The target is a bacterial protein of glycoside hydrolase family 108, or possibly one domain of it.

Target sequence: MFDKSFEKVFEEILKKEGGYINHPNDSGKSTNFGITEAVARKHGYHGHMKDFPVSYAKNIYYTDYYKNPRINEIIDDKLRMEVFDTAVNCGTKTAIKFLQESFNLINPGSPLIVDGIIGHQTLKQINNYKSQNRLFVLCNALQAEYYLKITRNNEKNESFIFGWLDKRVFN

Starting binder sequence: MDELERGLSSSEILDAFEREARAARGDPRAVIRLLERLRRLAIAAARSDDESIELYIRVYKSVFSILSR

Predicted starting complex, target first:
Amino acid sequence: MFDKSFEKVFEEILKKEGGYINHPNDSGKSTNFGITEAVARKHGYHGHMKDFPVSYAKNIYYTDYYKNPRINEIIDDKLRMEVFDTAVNCGTKTAIKFLQESFNLINPGSPLIVDGIIGHQTLKQINNYKSQNRLFVLCNALQAEYYLKITRNNEKNESFIFGWLDKRVFN
Amino acid sequence: MDELERGLSSSEILDAFEREARAARGDPRAVIRLLERLRRLAIAAARSDDESIELYIRVYKSVFSILSR
């Protein structure tokens, strides 16, 4: 069963990723709904990517970017959605490192290990922290830093900053 | 951090960021510097109180609006 936060982010993924994209110069890179052929094959889909079902894509996003990394176990809706959005755009390990770093920035006396893995201690400390809004704001700020690094390292990537700026990440 | 430590009012902080955003339009290096300042404000606000967090959110939304136009 998909929760409301997952459904909301998944709908935005569909809007951004669109449908089938053929990459004739790199056949392993054909995508549908943002899922590469390689990833689809790993998940047991053997049909043509132009026929790749949206329901199959939805289960891959849920399994790989939400449930398996335990992002679905973050209790606060806004924080959970922010971490999931970062996981889809920047990678699950990166998103969880931002969460752990955000906690440490405002809890220096009891830091989490920044390993990019939601284990028992990360989940307990995050869900019990009294000001979820502060964690949300910091996670968003560290995601912005990621896009700044990408832009500085590749001059043609100015669009990442403006694309991220157009994204609604606050209430 | 500097803005909160200087004791500036919420409106003074907002005005400063809005002026910088207007000046940064069309200048990628200026946008990068502004986003770095926003990141520092986010950290300072998160270490302060809920009122500071709400100020940060307001500042961010306003800067975003200016840069997107």
């Amino acid at each position: 069963m998909f929760d409301k936060s997952f459904e909301k982010v998944f709908e935005e993924i569909l809007k951004k990723e669109g449908g089938y994209i053929n990459h004739p110069n790199d056949s392993g890179k054909s995508t549908n709904f943002g899922i590469t052929e390689a990833v689809a094959r790993k998940h047991g889909y053997h049909g043509h990517m132009k026929d790749f079902p949206v329901s199959y894509a939805k289960n891959i996003y849920y399994t790989d970017y939400y449930k398996n990394p335990r992002i679905n176990e973050i209790i606060d809706d806004k924080l959970r959605m922010e971490v999931f959005d970062t996981a889809v755009n920047c990678g699950t390990k990166t998103a969880i490192k931002f969460l752990q770093e955000s906690f440490n920035l405002i809890n220096p006396g009891s830091p989490l290990i920044v390993d990019g893995i939601i284990g028992h201690q990360t989940l307990k400390q995050i869900n019990n922290y009294k000001s979820q809004n502060r964690l949300f704001v910091l996670c968003n700020a560290l995601q912005a830093e990621y896009y700044l690094k990408i832009t500085r390292n590749n001059e043609k990537n100015e669009s990442f900053i403006f694309g991220w700026l157009d994204k609604r990440v606050f209430n | 951090m500097d803005e909160l430590e200087r004791g500036l009012s919420s409106s003074e902080i907002l005005d400063a960021f809005e002026r910088e955003a207007r000046a940064a339009r069309g200048d990628p290096r200026a946008v990068i510097r502004l986003l770095e300042r926003l990141r520092r404000l986010a950290i300072a606000a998160a270490r302060s109180d809920d009122e500071s967090i709400e100020l940060y959110i307001r500042v961010y939304k306003s800067v975003f609006s200016i840069l997107s136009r």

All structures and outcomes here are computed predictions, and none rests on a binding measurement.

What happens with Ile57→Val, in the binder's third helix? The substitution is predicted to be tolerated, ranking about level with the parent, meaning the best design so far. Both side chains rest against the target's Phe170, so the methyl group that valine lacks seems dispensable. The parent keeps Ile57.

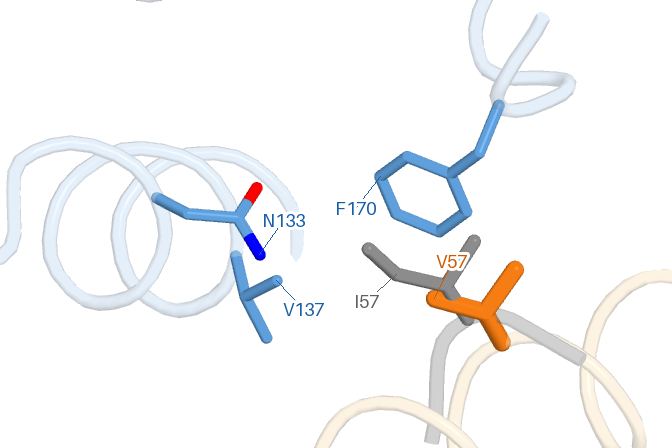
Ile57→Val beside target Asn133, Val137 and Phe170, with the old side chain gray, the new one orange and target residues blue. Only one of the repeated predictions is pictured each time, with dashes for its possible hydrogen bonds; a bond that most other predictions lack is treated as absent in the text.

How does Ala46→Glu, in the binder's second helix, fare? The modelled interface deteriorates sharply, and the substitution is dropped. Alanine sits against the target's Arg134 and Leu138, whereas the glutamate variant cannot be placed reliably on the target. Although a nearby arginine might seem to invite an acid, the spot probably has too little room for one.

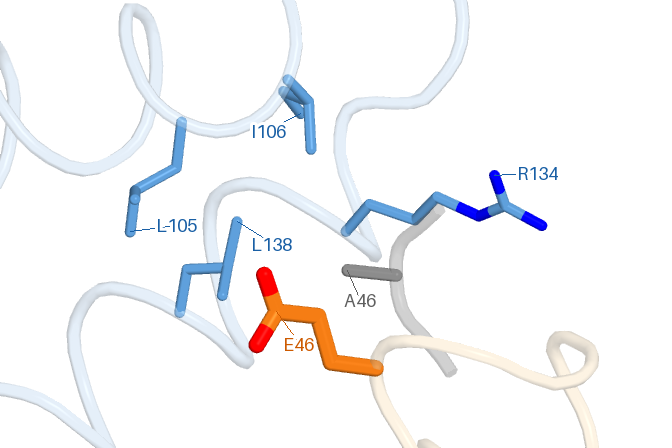
Ala46→Glu with target Leu105, Ile106, Arg134 and Leu138.

What follows from Ile32→Glu/Ile43→Arg, both in the second helix? The pair is predicted to be severely damaging and is discarded. In the parent, Ile32 meets the target's Leu148, Thr151 and Arg152, while Ile43 meets Leu105 and Leu138. The variant has no trustworthy bound arrangement. Putting charges against these leucines is plausibly costly, but neither substitution can be blamed individually.

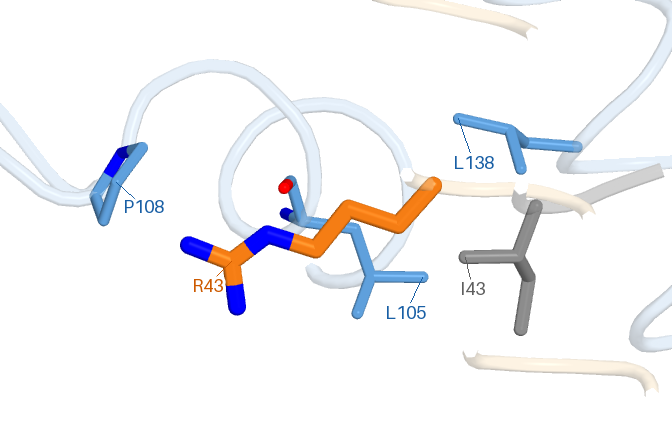
Ile43→Arg with target Leu105, Pro108 and Leu138.

What does Tyr60→Phe do in the third helix? Predicted affinity is essentially unchanged, so Tyr60 stays. Tyrosine lies against the target's Trp164 and Phe170, and phenylalanine keeps Phe170 while exchanging Trp164 for Val169. In this parent, the ring appears to matter more than its hydroxyl.

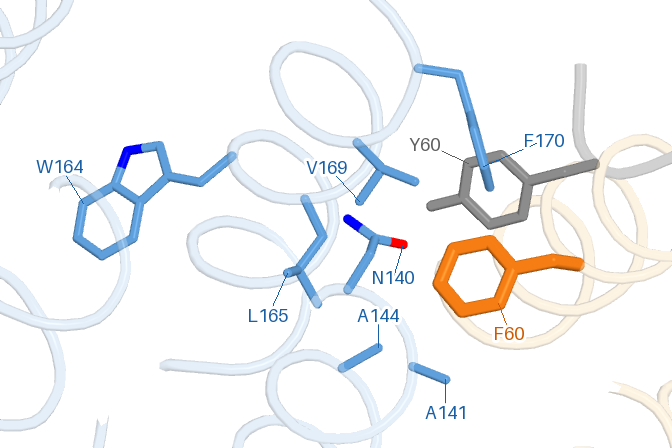
Tyr60→Phe with target Trp164, Leu165, Val169 and Phe170.

And Phe64→Tyr, a turn further along? The modelled interface is about as good as before, and the parent stands. Phenylalanine touches the target's Leu165 and Asp166, but tyrosine retains only Asp166. The added hydroxyl finds no hydrogen bond to the target, and losing the Leu165 contact has no evident cost.

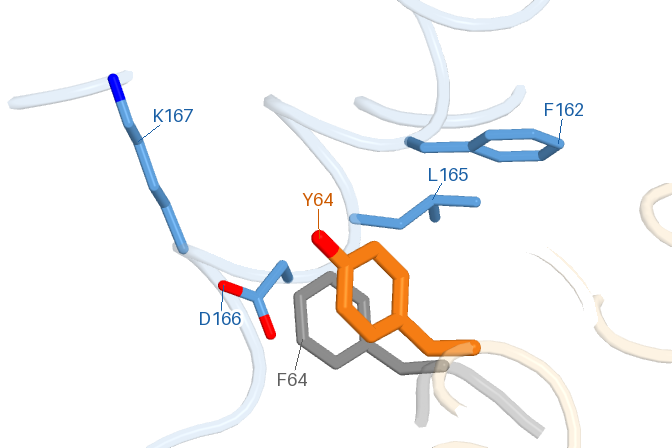
Phe64→Tyr with target Phe162, Leu165, Asp166 and Lys167.

How does the second helix respond to Glu36→Ser? This is predicted to be tolerated, without a gain that would displace the parent. The glutamate only grazes the target's Leu148 and Arg152, and the shorter serine makes no lasting contact. There seems to be little to lose here in this design.

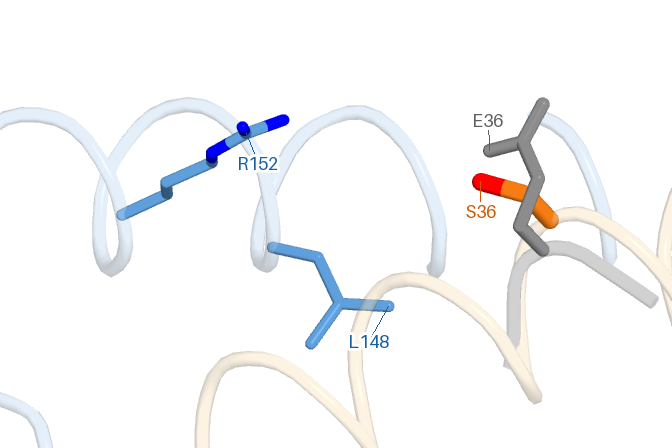
Glu36→Ser with target Leu148 and Arg152.

What about reversing the charge with Glu36→Lys? Predicted affinity again holds roughly steady, and Glu36 remains. Lysine has no persistent contact with the target, so its flexible chain can presumably keep its positive charge away from the target's Arg152.

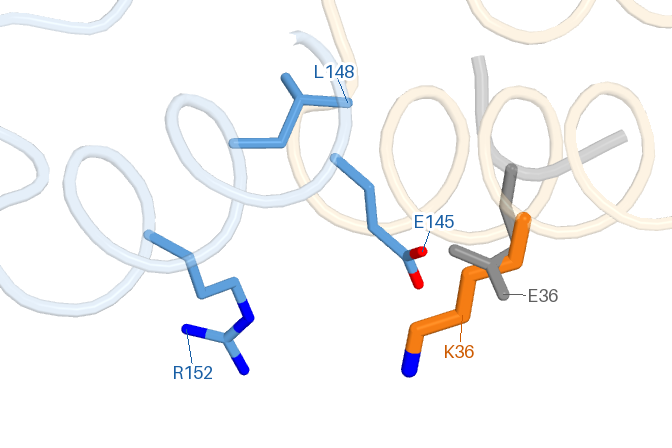
Glu36→Lys with target Glu145, Leu148 and Arg152.

What comes of Arg39→Val, midway along the second helix? The modelled interface improves greatly, and this design becomes the parent. Arginine lies against the target's Glu145 and forms a salt bridge with it, whereas valine touches the small Ala141. Elsewhere, the binder's Tyr60 gains a hydrogen bond to the backbone of target Leu165, while binder Pro28 and Leu35 lose touch with target Glu158 and Leu148, respectively. A compact nonpolar side chain may let the helices settle more favorably, outweighing the lost salt bridge.

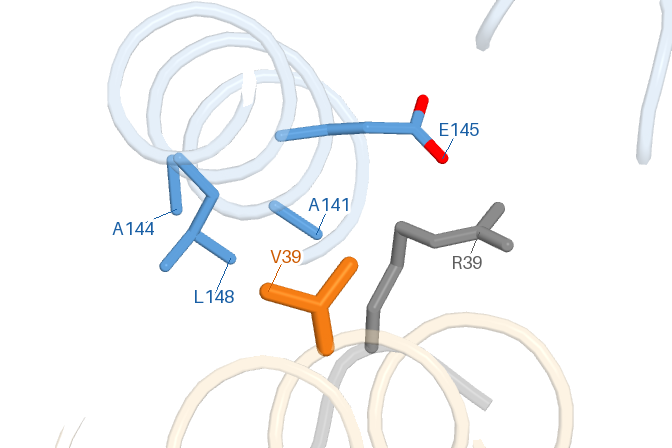
Arg39→Val with target Ala141, Ala144, Glu145 and Leu148.

What is the effect of Tyr56→Thr, in the third helix? Predicted affinity decreases steeply, so Tyr56 is retained. The tyrosine leans on the target's Val137, which threonine scarcely reaches. The binder's Tyr60 also loses both its side-chain contact and its hydrogen bond with target Leu165. The large ring at 56 probably fills space and helps position its neighbor one turn away.

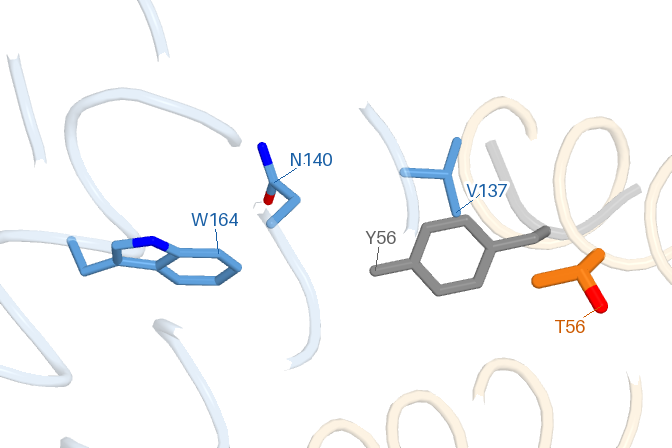
Tyr56→Thr with target Val137, Asn140 and Trp164.

How does Glu36→Arg behave in the Val39 parent? It is predicted to be damaging and is not kept. In this parent, Glu36 rests against the target's Leu148 and forms a salt bridge with Arg152. Arginine gives up both and brings a positive charge close to Arg152, although binder Leu35 regains target Leu148. The earlier tolerance of serine and lysine probably reflects a parent in which Glu36 was hardly engaged.

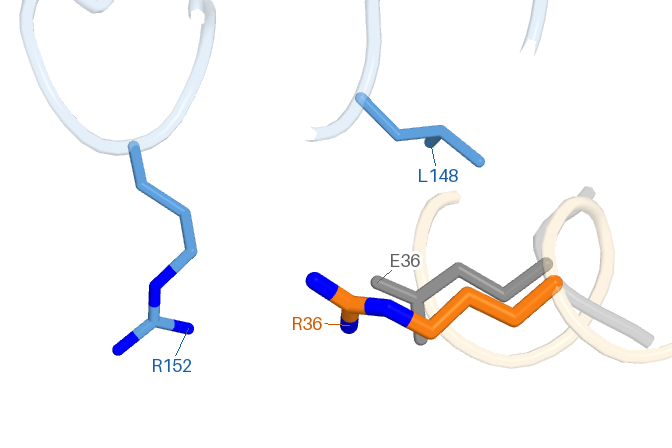
Glu36→Arg with target Leu148 and Arg152.

Where does Ala46→Leu lead? The modelled interface deteriorates, leaving alanine in place. Leucine preserves the backbone hydrogen bond to the target's Arg134 and the contact with Leu138, and also presses against Arg134 and Val137. However, binder Val39 parts from target Ala141, and binder Ile43 from target Leu138, while contacts around binder Pro28 and Leu35 rearrange. As with glutamate, extra bulk seems to be the difficulty, perhaps levering the second helix out of position.

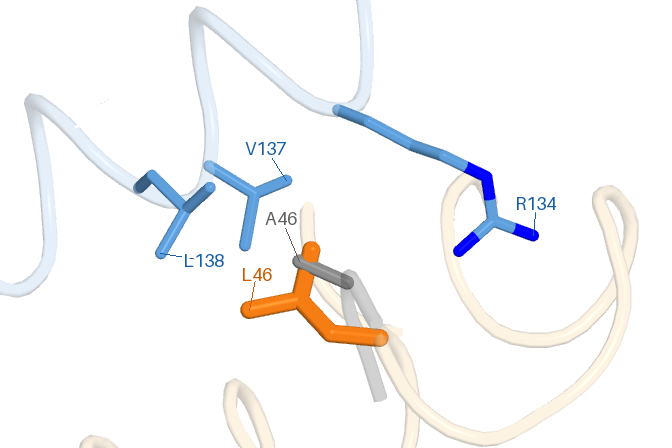
Ala46→Leu with target Arg134, Val137 and Leu138.

What results from Val39→Tyr/Ile53→Gln, one in each contacting helix? Predicted affinity decreases, and neither is carried forward. Tyr39 adds the target's Glu145 to the Ala141 contact. Gln53 stays against target Arg134 and Val137, as isoleucine does, and hydrogen-bonds to Ser131 and the Arg134 backbone. Other hydrogen bonds appear too, but binder Asp50 loses its salt bridge with target Arg134, and binder Ile43 and Arg47 lose their links to target Leu138 and Leu105, respectively. The new bonds apparently fail to compensate, though the two substitutions cannot be judged separately.

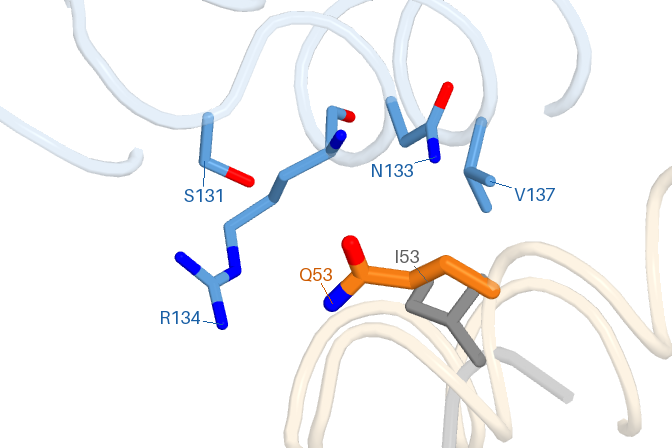
Ile53→Gln with target Ser131, Asn133, Arg134 and Val137.

What does the second helix make of Leu35→Met/Val39→Phe? Together they are predicted to be damaging, and the parent is unchanged. Methionine keeps the target's Leu165 but trades Ile161 for Leu148, while phenylalanine spreads from Ala141 to Leu142 and Glu145. Despite some gains elsewhere, binder Tyr60 stops nestling against target Trp164 and Leu165, and binder Glu36 leaves target Leu148. Crowding at 39 is a possible cause, but methionine may contribute.

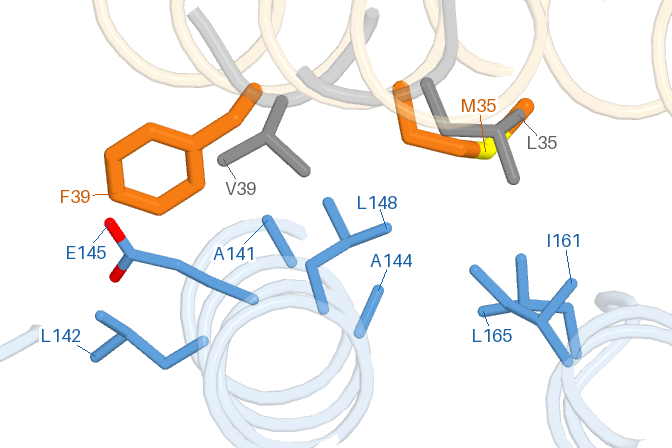
Leu35→Met/Val39→Phe with target Ala141, Leu142, Glu145, Leu148, Ile161 and Leu165.

And Val39→Leu on its own? Predicted affinity decreases markedly, so valine stays. Leucine reaches beyond the target's Ala141 to Ala144, Glu145 and Leu148, and Leu148 now meets binder Leu35 instead of Glu36. These contacts do not explain so large a drop. Every larger residue tried at 39 belongs to a poorer design, which suggests that valine's compact shape matters more than reach.

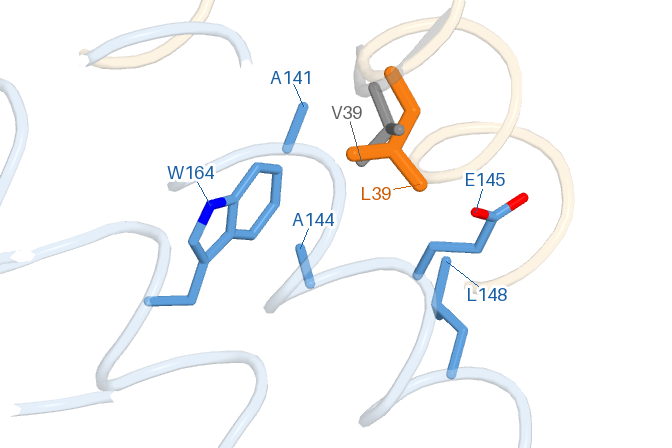
Val39→Leu with target Ala141, Ala144, Glu145 and Leu148.

What changes with Leu35→Ile? The substitution is predicted to be advantageous and passes into the parent. Isoleucine keeps the target's Ile161 and Leu165 and adds Trp164. Binder Pro28 and Ile32 pick up target Phe162, and binder Val39 reaches target Glu145, although the hydrogen bonds from binder Ala46 and Arg47 lapse and Tyr60 loses some contact with target Leu165. Since the two side chains are isomers, branching nearer the backbone probably suits this hydrophobic patch better.

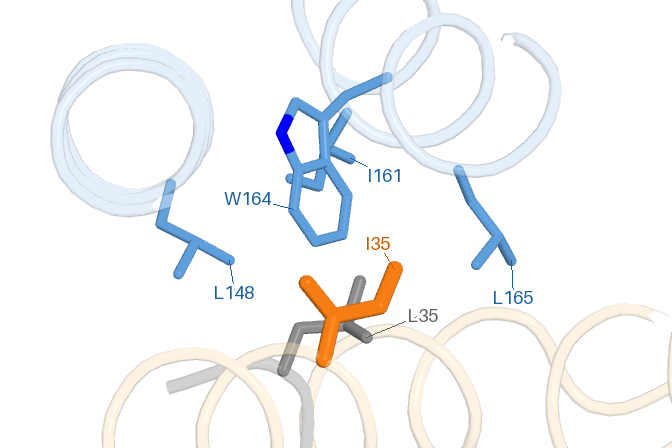
Leu35→Ile with target Leu148, Ile161, Trp164 and Leu165.

How does Ile43→Tyr/Phe64→Met turn out? The modelled interface improves, and both join the parent. Tyr43 keeps isoleucine's contact with the target's Leu138 and extends to Glu145, forming a hydrogen bond with it. Met64 touches target Phe162, where phenylalanine touched Leu165, Asp166 and Arg168. Binder Leu67 also meets Phe162, while binder Pro28, Val31 and Ile32 leave it. The new hydrogen bond or the regrouping around Phe162 could be responsible, and this trial cannot separate them.

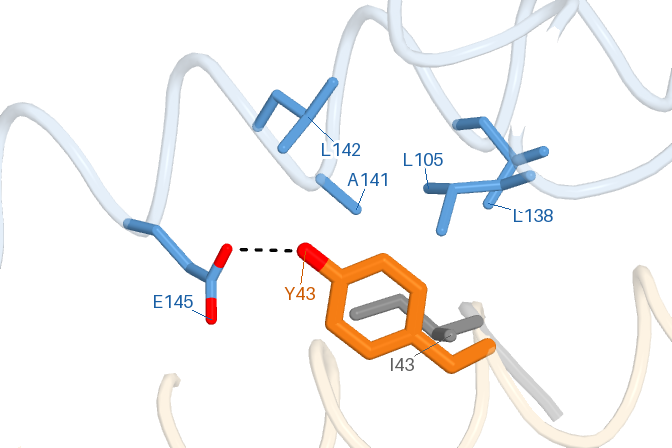
Ile43→Tyr with target Leu105, Leu138, Ala141, Leu142 and Glu145.

What happens with Arg29→Val/Tyr43→Phe, both in the second helix? Predicted affinity decreases, and the pair is set aside. Arg29 forms salt bridges with the target's Glu155 and Glu158, whereas valine makes no stable contact. Phe43 touches more of the target, including Leu105, Ala141 and Leu142, but cannot hydrogen-bond to Glu145. Binder Tyr60 also loses its hydrogen bond to target Leu165. The missing polar interactions probably outweigh the added nonpolar contact, though each substitution's share is unknown.

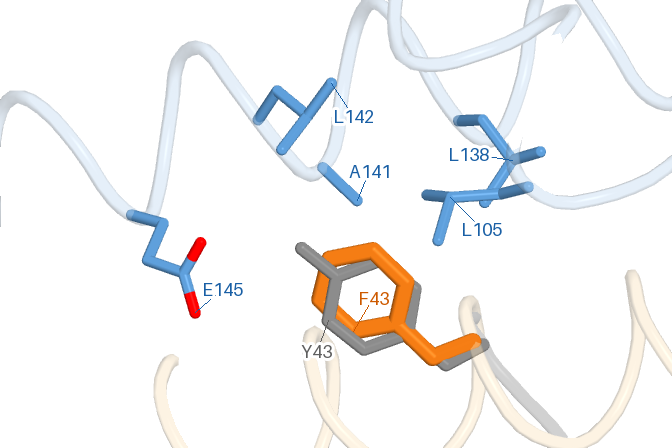
Tyr43→Phe with target Leu105, Leu138, Ala141, Leu142 and Glu145.

Which design is best overall? It is the one carrying Leu35→Ile/Arg39→Val/Ile43→Tyr/Phe64→Met, which is predicted to be far better than the start and has a confidently modelled interface.

Final binder sequence: MDELERGLSSSEILDAFEREARAARGDPRAVIRLIERLVRLAYAAARSDDESIELYIRVYKSVMSILSR

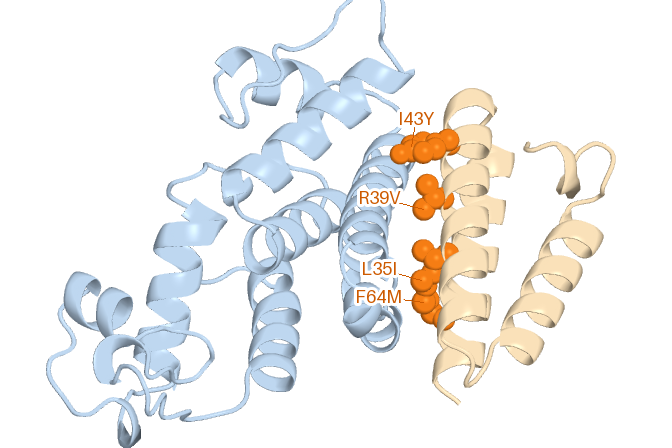
The final complex, with the target pale blue, the binder pale orange and side chains that differ from the start shown as orange spheres.

What, then, does this target want from a binder? Along the binder's second helix, the predictions favor isoleucine at 35 against target Leu148, Ile161 and Leu165, compact valine at 39, and small alanine at 46 beside target Arg134 and Leu138. The best model also has nonpolar Ile32 against target Thr151 and Glu158, and Tyr43 spanning target Leu138 and Glu145, though these positions were changed only in pairs.

Along the third helix, the predictions favor a large ring at 56 against target Val137, with a branched nonpolar residue at 57 and an aromatic at 60 against target Phe170. Binder Met64 and Leu67 cover target Phe162, but methionine's own contribution is unresolved. Complementary charges complete the modelled interface: binder Arg29 with target Glu155 and Glu158, binder Glu36 with target Arg152, and binder Asp50 with target Arg134.

The predictions argue against longer side chains at 39 or 46, a short one at 56, arginine at 36 facing the target's Arg152, and charging 32 and 43 together. They favor a close fit over extra reach, since several substitutions touch more of the target yet give a poorer design.